# Side-chain replacements in a minibinder against a bacterial DUF4160 protein

The target is a bacterial protein containing a DUF4160 domain. The site considered here spans a helix rich in basic side chains, a neighbouring strand and the adjoining loops.

Target sequence: MPTVLKVGPYRFFFYAGDRDEPPHIHIEREDKVAKFWLDPVRLQESGGFSRPEIGRLHKLMIEHQDGLRETWDEYFAD

Starting minibinder, 93 residues: NKKNKVEHLELDEEGIHYYDFVFEGKEYFVSVDKEEDLNNYDPDEIFVILIEEDGGNIYSTEISKKEKKKVLKAFVKLYFKDVKKGKLKPINQ

This is the structural model for those sequences.
Amino acid sequence: MPTVLKVGPYRFFFYAGDRDEPPHIHIEREDKVAKFWLDPVRLQESGGFSRPEIGRLHKLMIEHQDGLRETWDEYFAD
Amino acid sequence: NKKNKVEHLELDEEGIHYYDFVFEGKEYFVSVDKEEDLNNYDPDEIFVILIEEDGGNIYSTEISKKEKKKVLKAFVKLYFKDVKKGKLKPINQ
Repeated sequence: MPTVLKVGPYRFFFYAGDRDEPPHIHIEREDKVAKFWLDPVRLQESGGFSRPEIGRLHKLMIEHQDGLRETWDEYFAD
Repeated sequence: NKKNKVEHLELDEEGIHYYDFVFEGKEYFVSVDKEEDLNNYDPDEIFVILIEEDGGNIYSTEISKKEKKKVLKAFVKLYFKDVKKGKLKPINQ
């Protein structure tokens, strides 16, 4: 699981096995996890995060969208 | 249907204010920089998304520019009303 980005207490990553899925990012903090699509940025599912935290994560995803997508594309390039 | 409501959630270390805003039965998450002048705001400088719950799952989605303009106008109006009543603390105070 390569870490793509850290912002404060949040770790942004994806699984090496997710090549065949649409571009997305997992975000974790302690026991809390969320999955966001990248095109467009949209929450797919979450566990443990509060509504304010989901809003904050969505904002962070938008802010870092281009860099996160570039990292995804480079990792899964053939 | 639920009444429109503004609730301040947090001021973060970077000076961003976060609000929960219920408007016409929908819940929005709004973030505003402490430097923003809500009397003459730039819609592009204010972040707004829709928050929904269905079956115990939380969704967050972007809204159209048209919906955002409508939501922000209502948000600012209720914000100032609540500040005048002492229900909210002013962003710049």

None of these binders has been made or assayed, so every structure and binding outcome is a prediction.

In the starting model, binder E10 and D12 form salt bridges with target R56, while binder E27 and E53 pair with target R51. Binder L9, F29, F47 and I49 lie against the target helix. Each round makes replacements in the parent sequence, meaning the best binder so far, and is judged against it.

## Round 1: E10D, F47Y, I49V

Next to the parent sequence, the E10D/F47Y/I49V variant is predicted to bind the target worse. In the parent, E10 pairs with target R56, F47 rests on target H58 and K59, and I49 also meets that histidine. Aspartate and valine shorten the reach of their positions, while tyrosine adds a hydroxyl to a packing surface. Any of these could be costly, but the variant has no reliable modelled placement to show which. It is set aside.

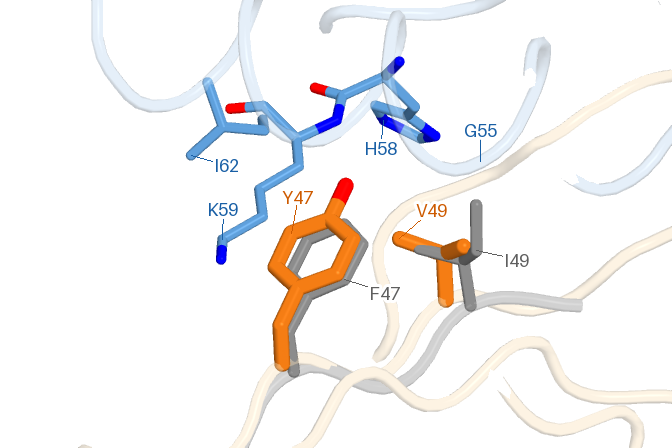
F47Y and I49V, with old side chains in gray, new ones in orange, and target G55, H58, K59 and I62 in blue. The close-ups each come from a single predicted structure, whose polar contacts are dashed; the text goes by what most predictions agree on, which may be fewer bonds.

## Round 2: L9Y, F29D, E53R

The prediction for L9Y, F29D and E53R is a probable impairment. Binder L9 and F29 originally cover target P52, with F29 extending over target G55. Aspartate is a poor match for that nonpolar patch, and E53R turns a salt-bridge partner of target R51 into a like charge. These explanations are inferences, since the new contacts are uncertain. The parent stays.

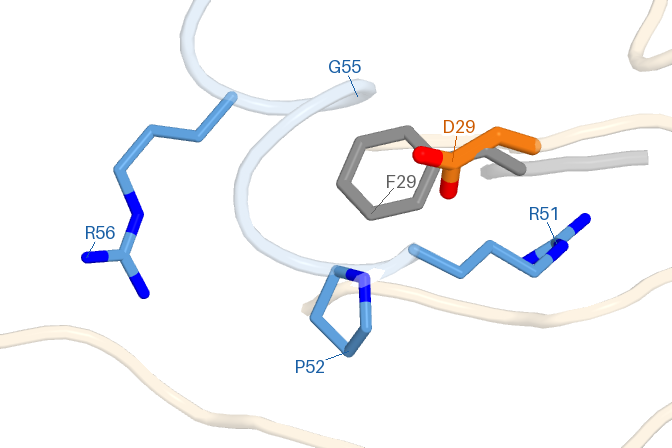
F29D beside target R51, P52, G55 and R56.

## Round 3: I49Q, E53W, S60W

In silico, the affinity of the I49Q/E53W/S60W variant declines relative to the parent sequence. Target H58 normally receives packing from binder I49 and a hydrogen bond from binder S60. The tryptophans remove both the serine hydroxyl and a carboxylate facing target R51, and their bulk may be hard to accommodate. No dependable complex emerges, and the replacements are dropped.

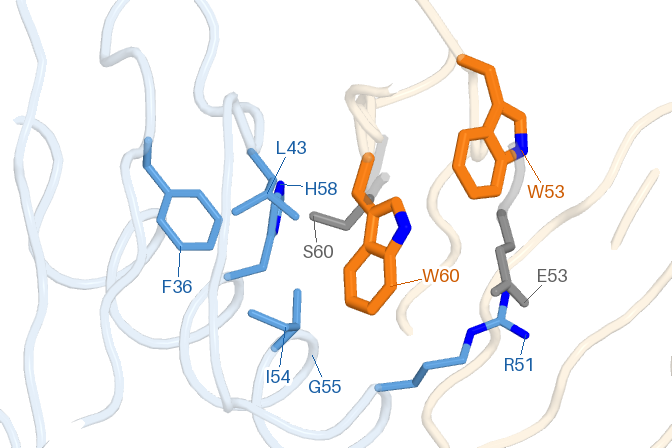
S60W and E53W with target L43, R51, I54 and H58.

## Round 4: I49H, S60N, E62S

Compared with the parent sequence, the I49H/S60N/E62S variant is expected to bind less well. All three binder positions lie near target H58, although E62 only grazes it. Histidine makes position 49 more polar, and asparagine offers hydrogen bonds at a different reach from serine. The fit around the target histidine may suffer, but the variant cannot be placed with confidence. The parent is retained.

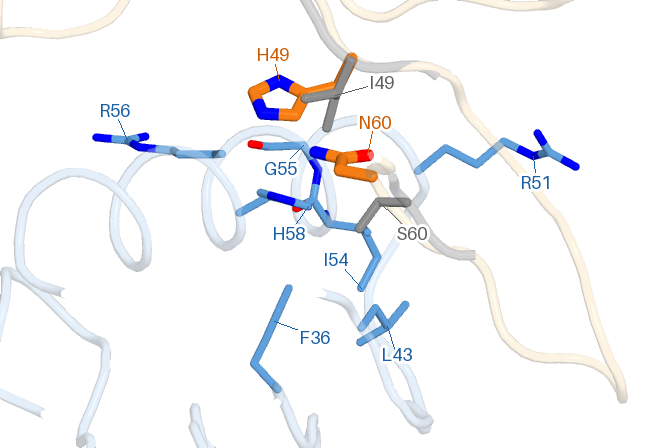
S60N and I49H, with the variant laid onto the parent's pose, near target L43, I54, G55 and H58.

## Round 5: F29Y, E53N, S60F

For F29Y, E53N and S60F, the computed verdict is a probable loss of binding. Asparagine lacks the charge with which binder E53 pairs with target R51, and phenylalanine cannot reproduce the hydrogen bond from the S60 hydroxyl to target H58. F29Y preserves the ring that covered target P52 and G55. With the bound arrangement unresolved, the effects cannot be separated, and none of the replacements is kept.

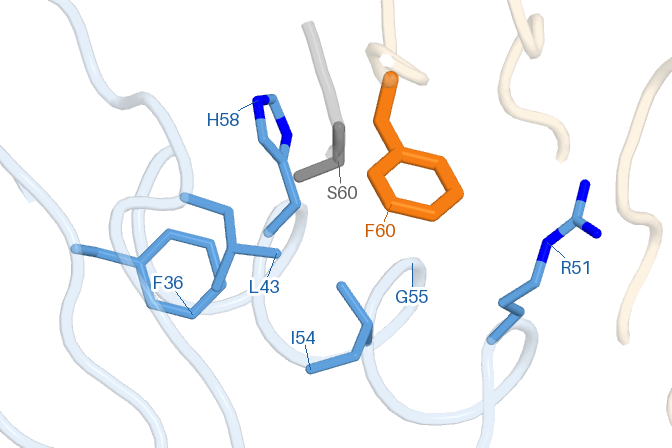
S60F among target F36, L43, I54 and H58.

## Round 6: F29Y, I49L, I51Y

The modelled affinity of the F29Y/I49L/I51Y variant is about on par with the parent sequence. Binder Y29 still covers target P52 and G55 and adds a hydrogen bond to the backbone of target R56. Binder L49 meets target G55 as well as H58. Where binder I51 only brushed target R51, Y51 packs against it and hydrogen-bonds to its backbone.

Elsewhere, binder F47 reaches target I62 and binder S60 gains a backbone hydrogen bond to target H58, while binder T61 leaves target R42. The added contacts bring no clear benefit, perhaps because polar groups must give up water to form hydrogen bonds. The parent stays.

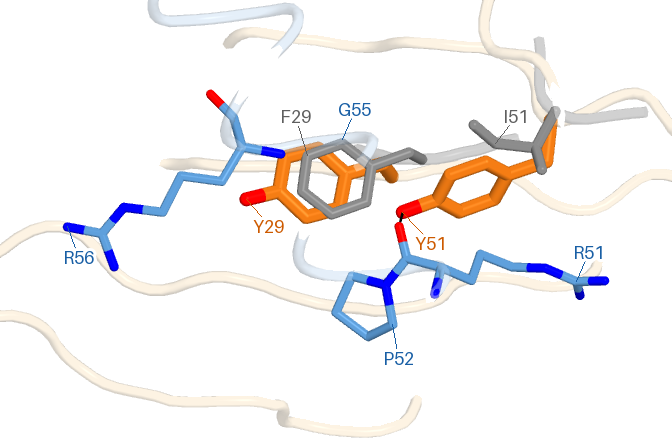
F29Y and I51Y with target R51, P52, G55 and R56.

## Round 7: E27Y, F47W, E53K

Next to the parent sequence, the E27Y/F47W/E53K variant is predicted to bind worse. Both binder glutamates that pair with target R51 disappear, and one becomes a positive lysine. Tryptophan also enlarges the ring facing target H58 and K59. Lost charge complementarity is a plausible cause, though no trustworthy structure confirms it. The variant is discarded.

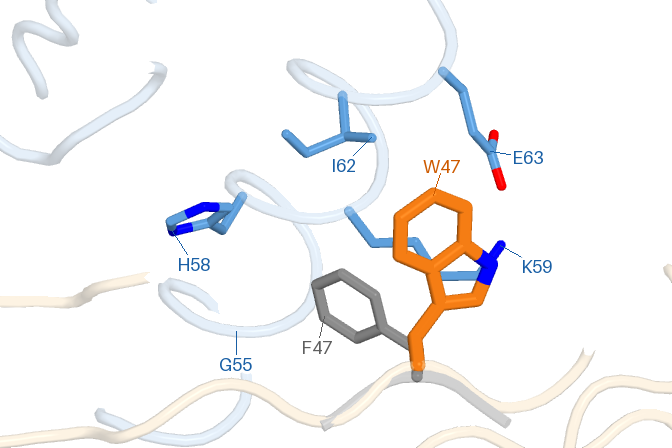
F47W near target H58, K59, I62 and E63.

## Round 8: F29V, I49R, S60A

F29V, I49R and S60A amount to a probable impairment in the model. Valine offers less surface than phenylalanine to target P52 and G55. Beside target H58, arginine brings positive charge toward an already basic helix, and alanine deletes a hydrogen-bonding hydroxyl. How the variant would sit is unclear, and the parent carries on.

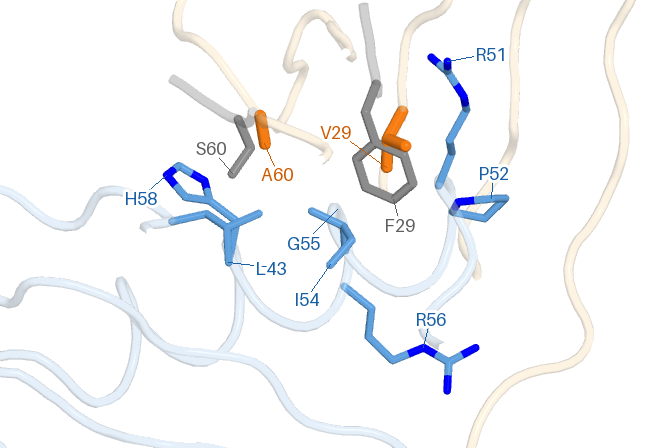
S60A and F29V with target L43, P52, G55 and H58.

## Round 9: Y18R

In silico, the Y18R variant's affinity falls below that of the parent sequence. Binder Y18 makes only glancing contact with target R56, so little direct packing is at stake. Repulsion between the arginines might matter in this sequence, but the variant has no well-defined placement and the contacts do not settle the cause. Tyrosine is retained.

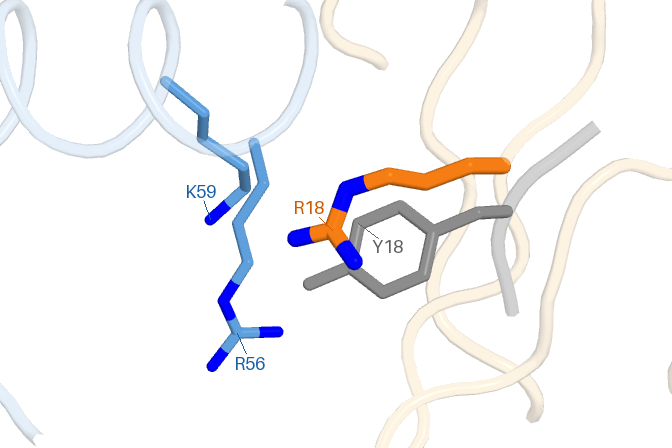
Y18R beside target R56 and K59.

## Round 10: F29V, F47H, I51D

Against the parent sequence, the F29V/F47H/I51D variant is computed to bind more weakly. The binder phenylalanines that cover the target helix, at P52 and G55 and at H58 and K59, become smaller or more polar. Aspartate at binder position 51 could in principle attract target R51, but it is a poor strand former. No convincing complex results, and the parent stands.

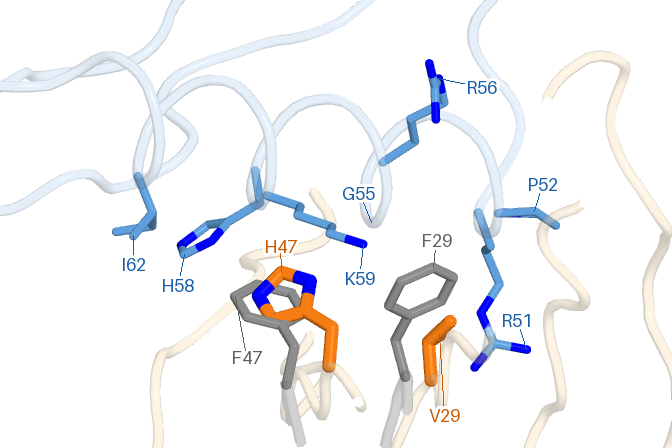
F47H and F29V along target P52, G55, H58 and K59.

## Round 11: E27W, F29L, Y59L

The prediction for E27W, F29L and Y59L is a probable improvement. Binder L59 packs against target Q44, whereas Y59 only skimmed target L43. Binder L29 lies against target R51 instead of P52 and G55. Binder W27 gives up the salt bridge to target R51 and scarcely contacts it, but binder L9 and D20 now pack on that arginine, and binder Y18 meets target P52.

The smaller leucines may let the binder's sheet settle differently against the site, although no single replacement can be credited. All three enter the new parent sequence.

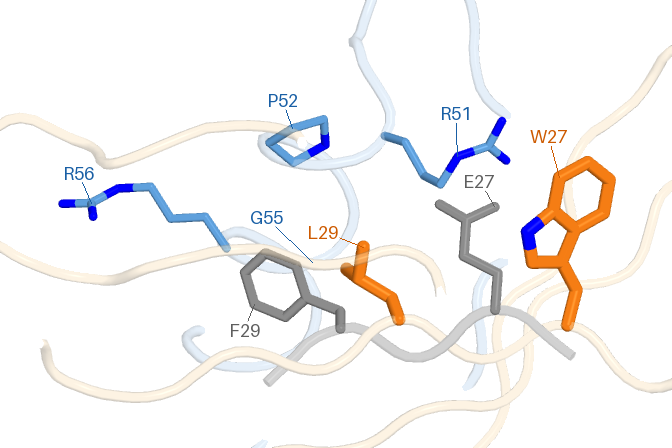
F29L and E27W with target R51, P52, G55 and R56.

## Round 12: Y18R

The computed affinity of the Y18R variant declines relative to the new parent sequence. Here binder Y18 rests on target P52, a favourable type of pairing between an aromatic ring and proline. Arginine gives up that ring and adds positive charge near the basic helix, which these surroundings apparently do not accommodate. Its own contacts are undetermined, and the parent is unchanged.

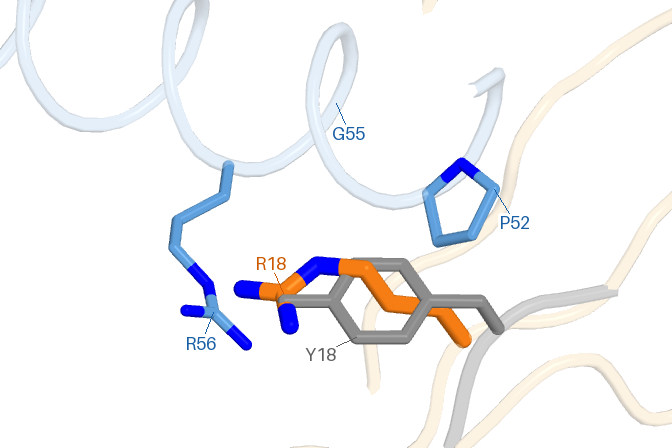
Y18R near target P52, G55 and R56.

## Round 13: V30I, E45K, G56K

Next to the parent sequence, the V30I/E45K/G56K variant is expected to bind worse. None of these binder positions has a steady target contact in the parent, and the variant is not reliably placed, so contacts do not explain the result. Added positive charge or the loss of a flexible loop glycine could act indirectly. The replacements are dropped.

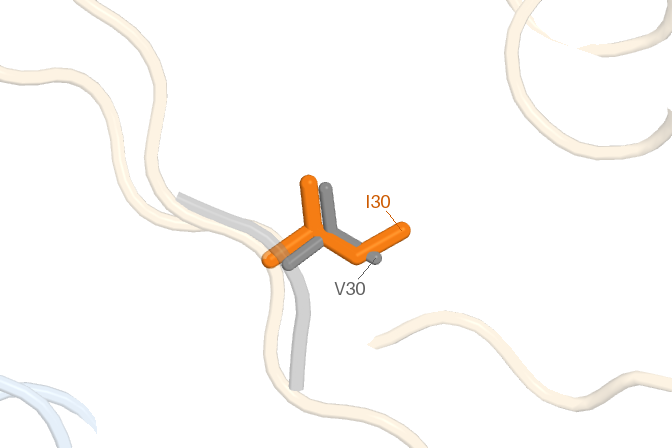
V30I, with no target residue close enough to be drawn.

## Round 14: L9A, I58F, L59F

For L9A, I58F and L59F, the model indicates a probable large impairment. Alanine removes most of the side chain with which binder L9 contacts target R51 and P52. Rigid rings replace binder I58, lightly touching target L43 and I54, and binder L59, resting on target Q44. A gap on one side and crowding on the other could explain the loss, but the new geometry is uncertain. The parent stays.

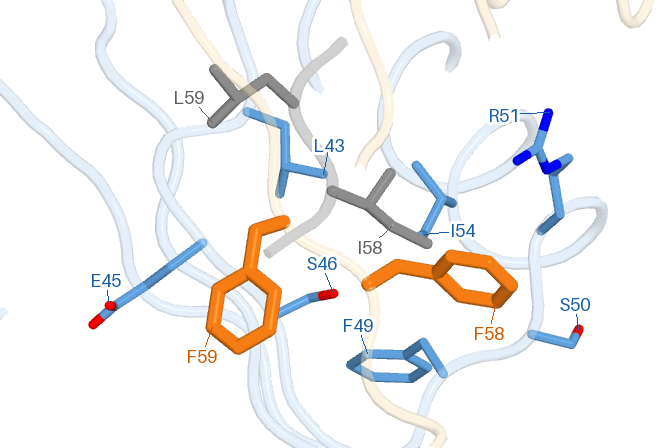
I58F and L59F with target L43, E45, S46, R51 and I54.

## Round 15: L11E, Y18R, W27E

In silico, the affinity of the L11E/Y18R/W27E variant improves greatly over the parent sequence. Restored binder E27 forms a salt bridge with target R51, as does binder E53, while binder L9, D20 and L29 lose their packing on it. Binder R18 lies against target P52 and R56. Binder E13 gains a salt bridge to target R56, and binder N57 a hydrogen bond to target S46.

Y18R alone is unfavourable in rounds 9 and 12, and E27 is already present in round 9, so the wider context matters. Binder E11 has no steady target contact, but its charge may offset the arginine, or the other replacements may simply outweigh a cost of R18. All three are carried forward.

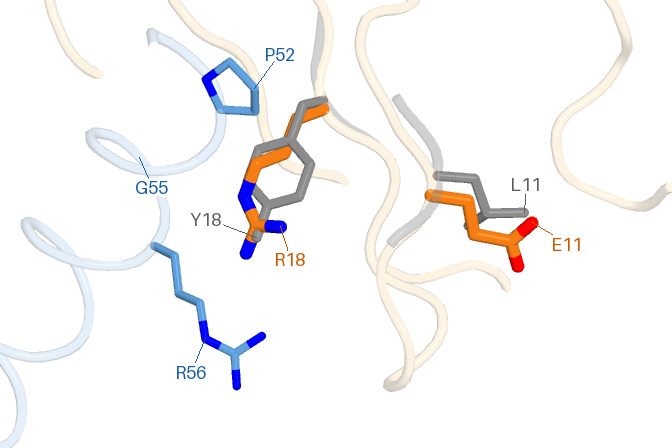
Y18R and L11E with target P52, G55 and R56.

## Round 16: L29F, L59F, S60Y

Compared with the parent sequence, the L29F/L59F/S60Y variant is predicted to bind far worse. In this parent, S60 packs on target L43, pairs with it backbone to backbone, and hydrogen-bonds to target H58. Binder L59 lies on target Q44, and binder L29 only grazes target R51 and G55. Backbone pairing demands a close approach, which rings at binder positions 59 and 60 may obstruct, though no credible complex is available to check. The variant is rejected.

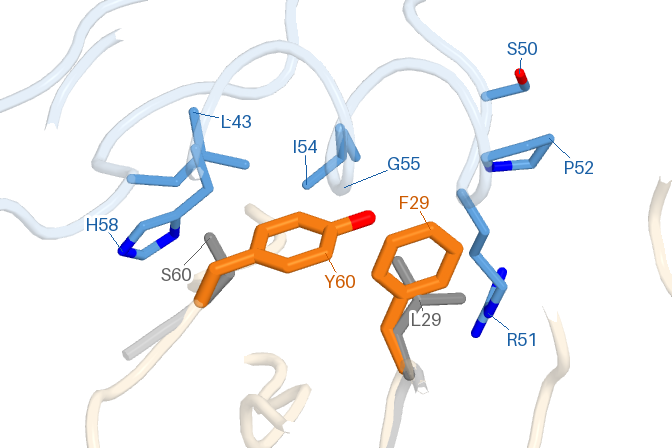
S60Y and L29F, with the variant laid onto the parent's pose, near target L43, R51, G55 and H58.

## Round 17: I58L

I58L is computed to be a probable improvement. Binder L58 keeps the backbone hydrogen bond to target S46 and the packing on target R51 and I54, losing only the packing on target S46. Leucine branches one carbon farther from the backbone than isoleucine, so it may fit the same space with less strain; no added contact accounts for the gain. The replacement joins the parent sequence.

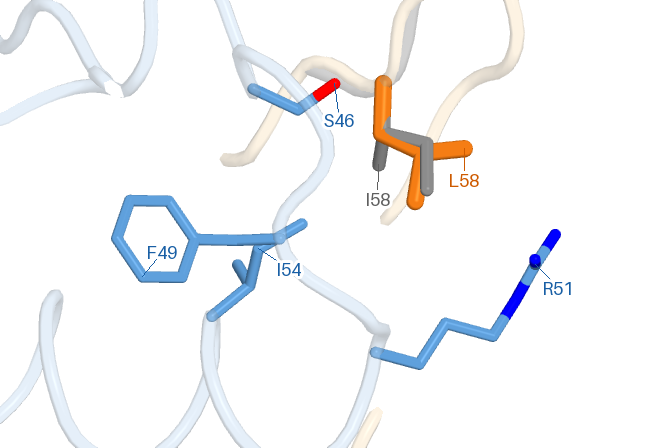
I58L among target S46, F49, R51 and I54.

## Round 18: L58M

The modelled affinity of the L58M variant declines sharply relative to the parent sequence. Binder M58 retains the backbone hydrogen bond to target S46 and packs on target S46, S50 and R51, but no longer on target I54. Both isoleucine and leucine reach that hydrophobic side chain, suggesting that the contact matters. Methionine is also more flexible and may cost more to immobilize. Leucine stays.

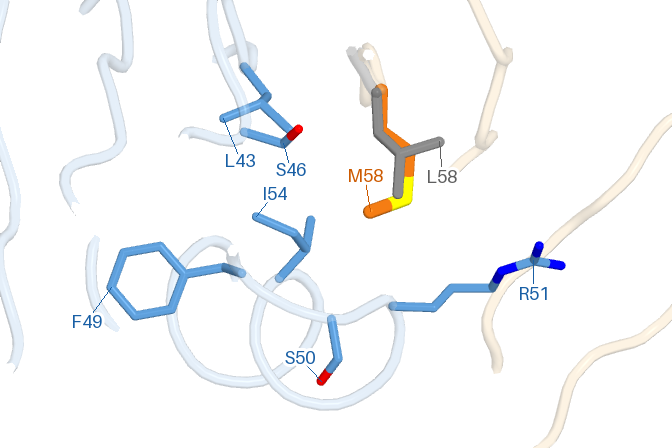
L58M among target S46, S50, R51 and I54.

## The resulting design

The best design is that of round 17: NKKNKVEHLEEDEEGIHRYDFVFEGKEYLVSVDKEEDLNNYDPDEIFVILIEEDGGNLLSTEISKKEKKKVLKAFVKLYFKDVKKGKLKPINQ

It differs from the start by L11E, Y18R, F29L, I58L and Y59L. It is predicted to bind far better, and its interface is modelled with confidence.

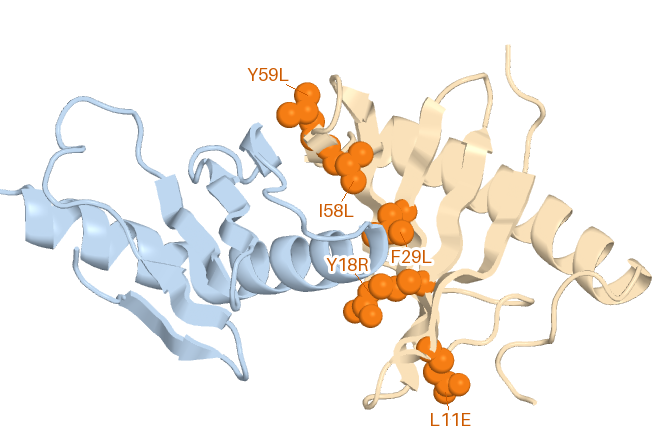
The final complex, with the target in pale blue, the binder in pale orange, and side chains that differ from the start as orange spheres.

## What this target wants from a binder

The predictions favor acidic side chains around the target's arginines: binder D20, E27 and E53 for target R51, and binder E10 and E13 for target R56. They also favor nonpolar cover for the helix, with binder L9 on target P52, binder I49 on target H58, and binder F47 across target H58, K59 and I62. Binder R18 packs on target P52 and R56 despite the nearby like charge, but it is favored only as part of a combination.

Binder residues 57 to 61 hold the target's strand and loop, partly through backbone hydrogen bonds. The clearest preference is at position 58, facing target R51 and I54, where leucine ranks above isoleucine and far above methionine. Around it, the best model has a polar N57, an aliphatic L59 and a small, hydroxyl-bearing S60.

The predictions disfavor aromatic bulk at binder positions 58 to 60, positive charge at 53, and smaller or more polar residues at 9, 47 and 49. These cautions are less certain, because each comes from replacements made in groups.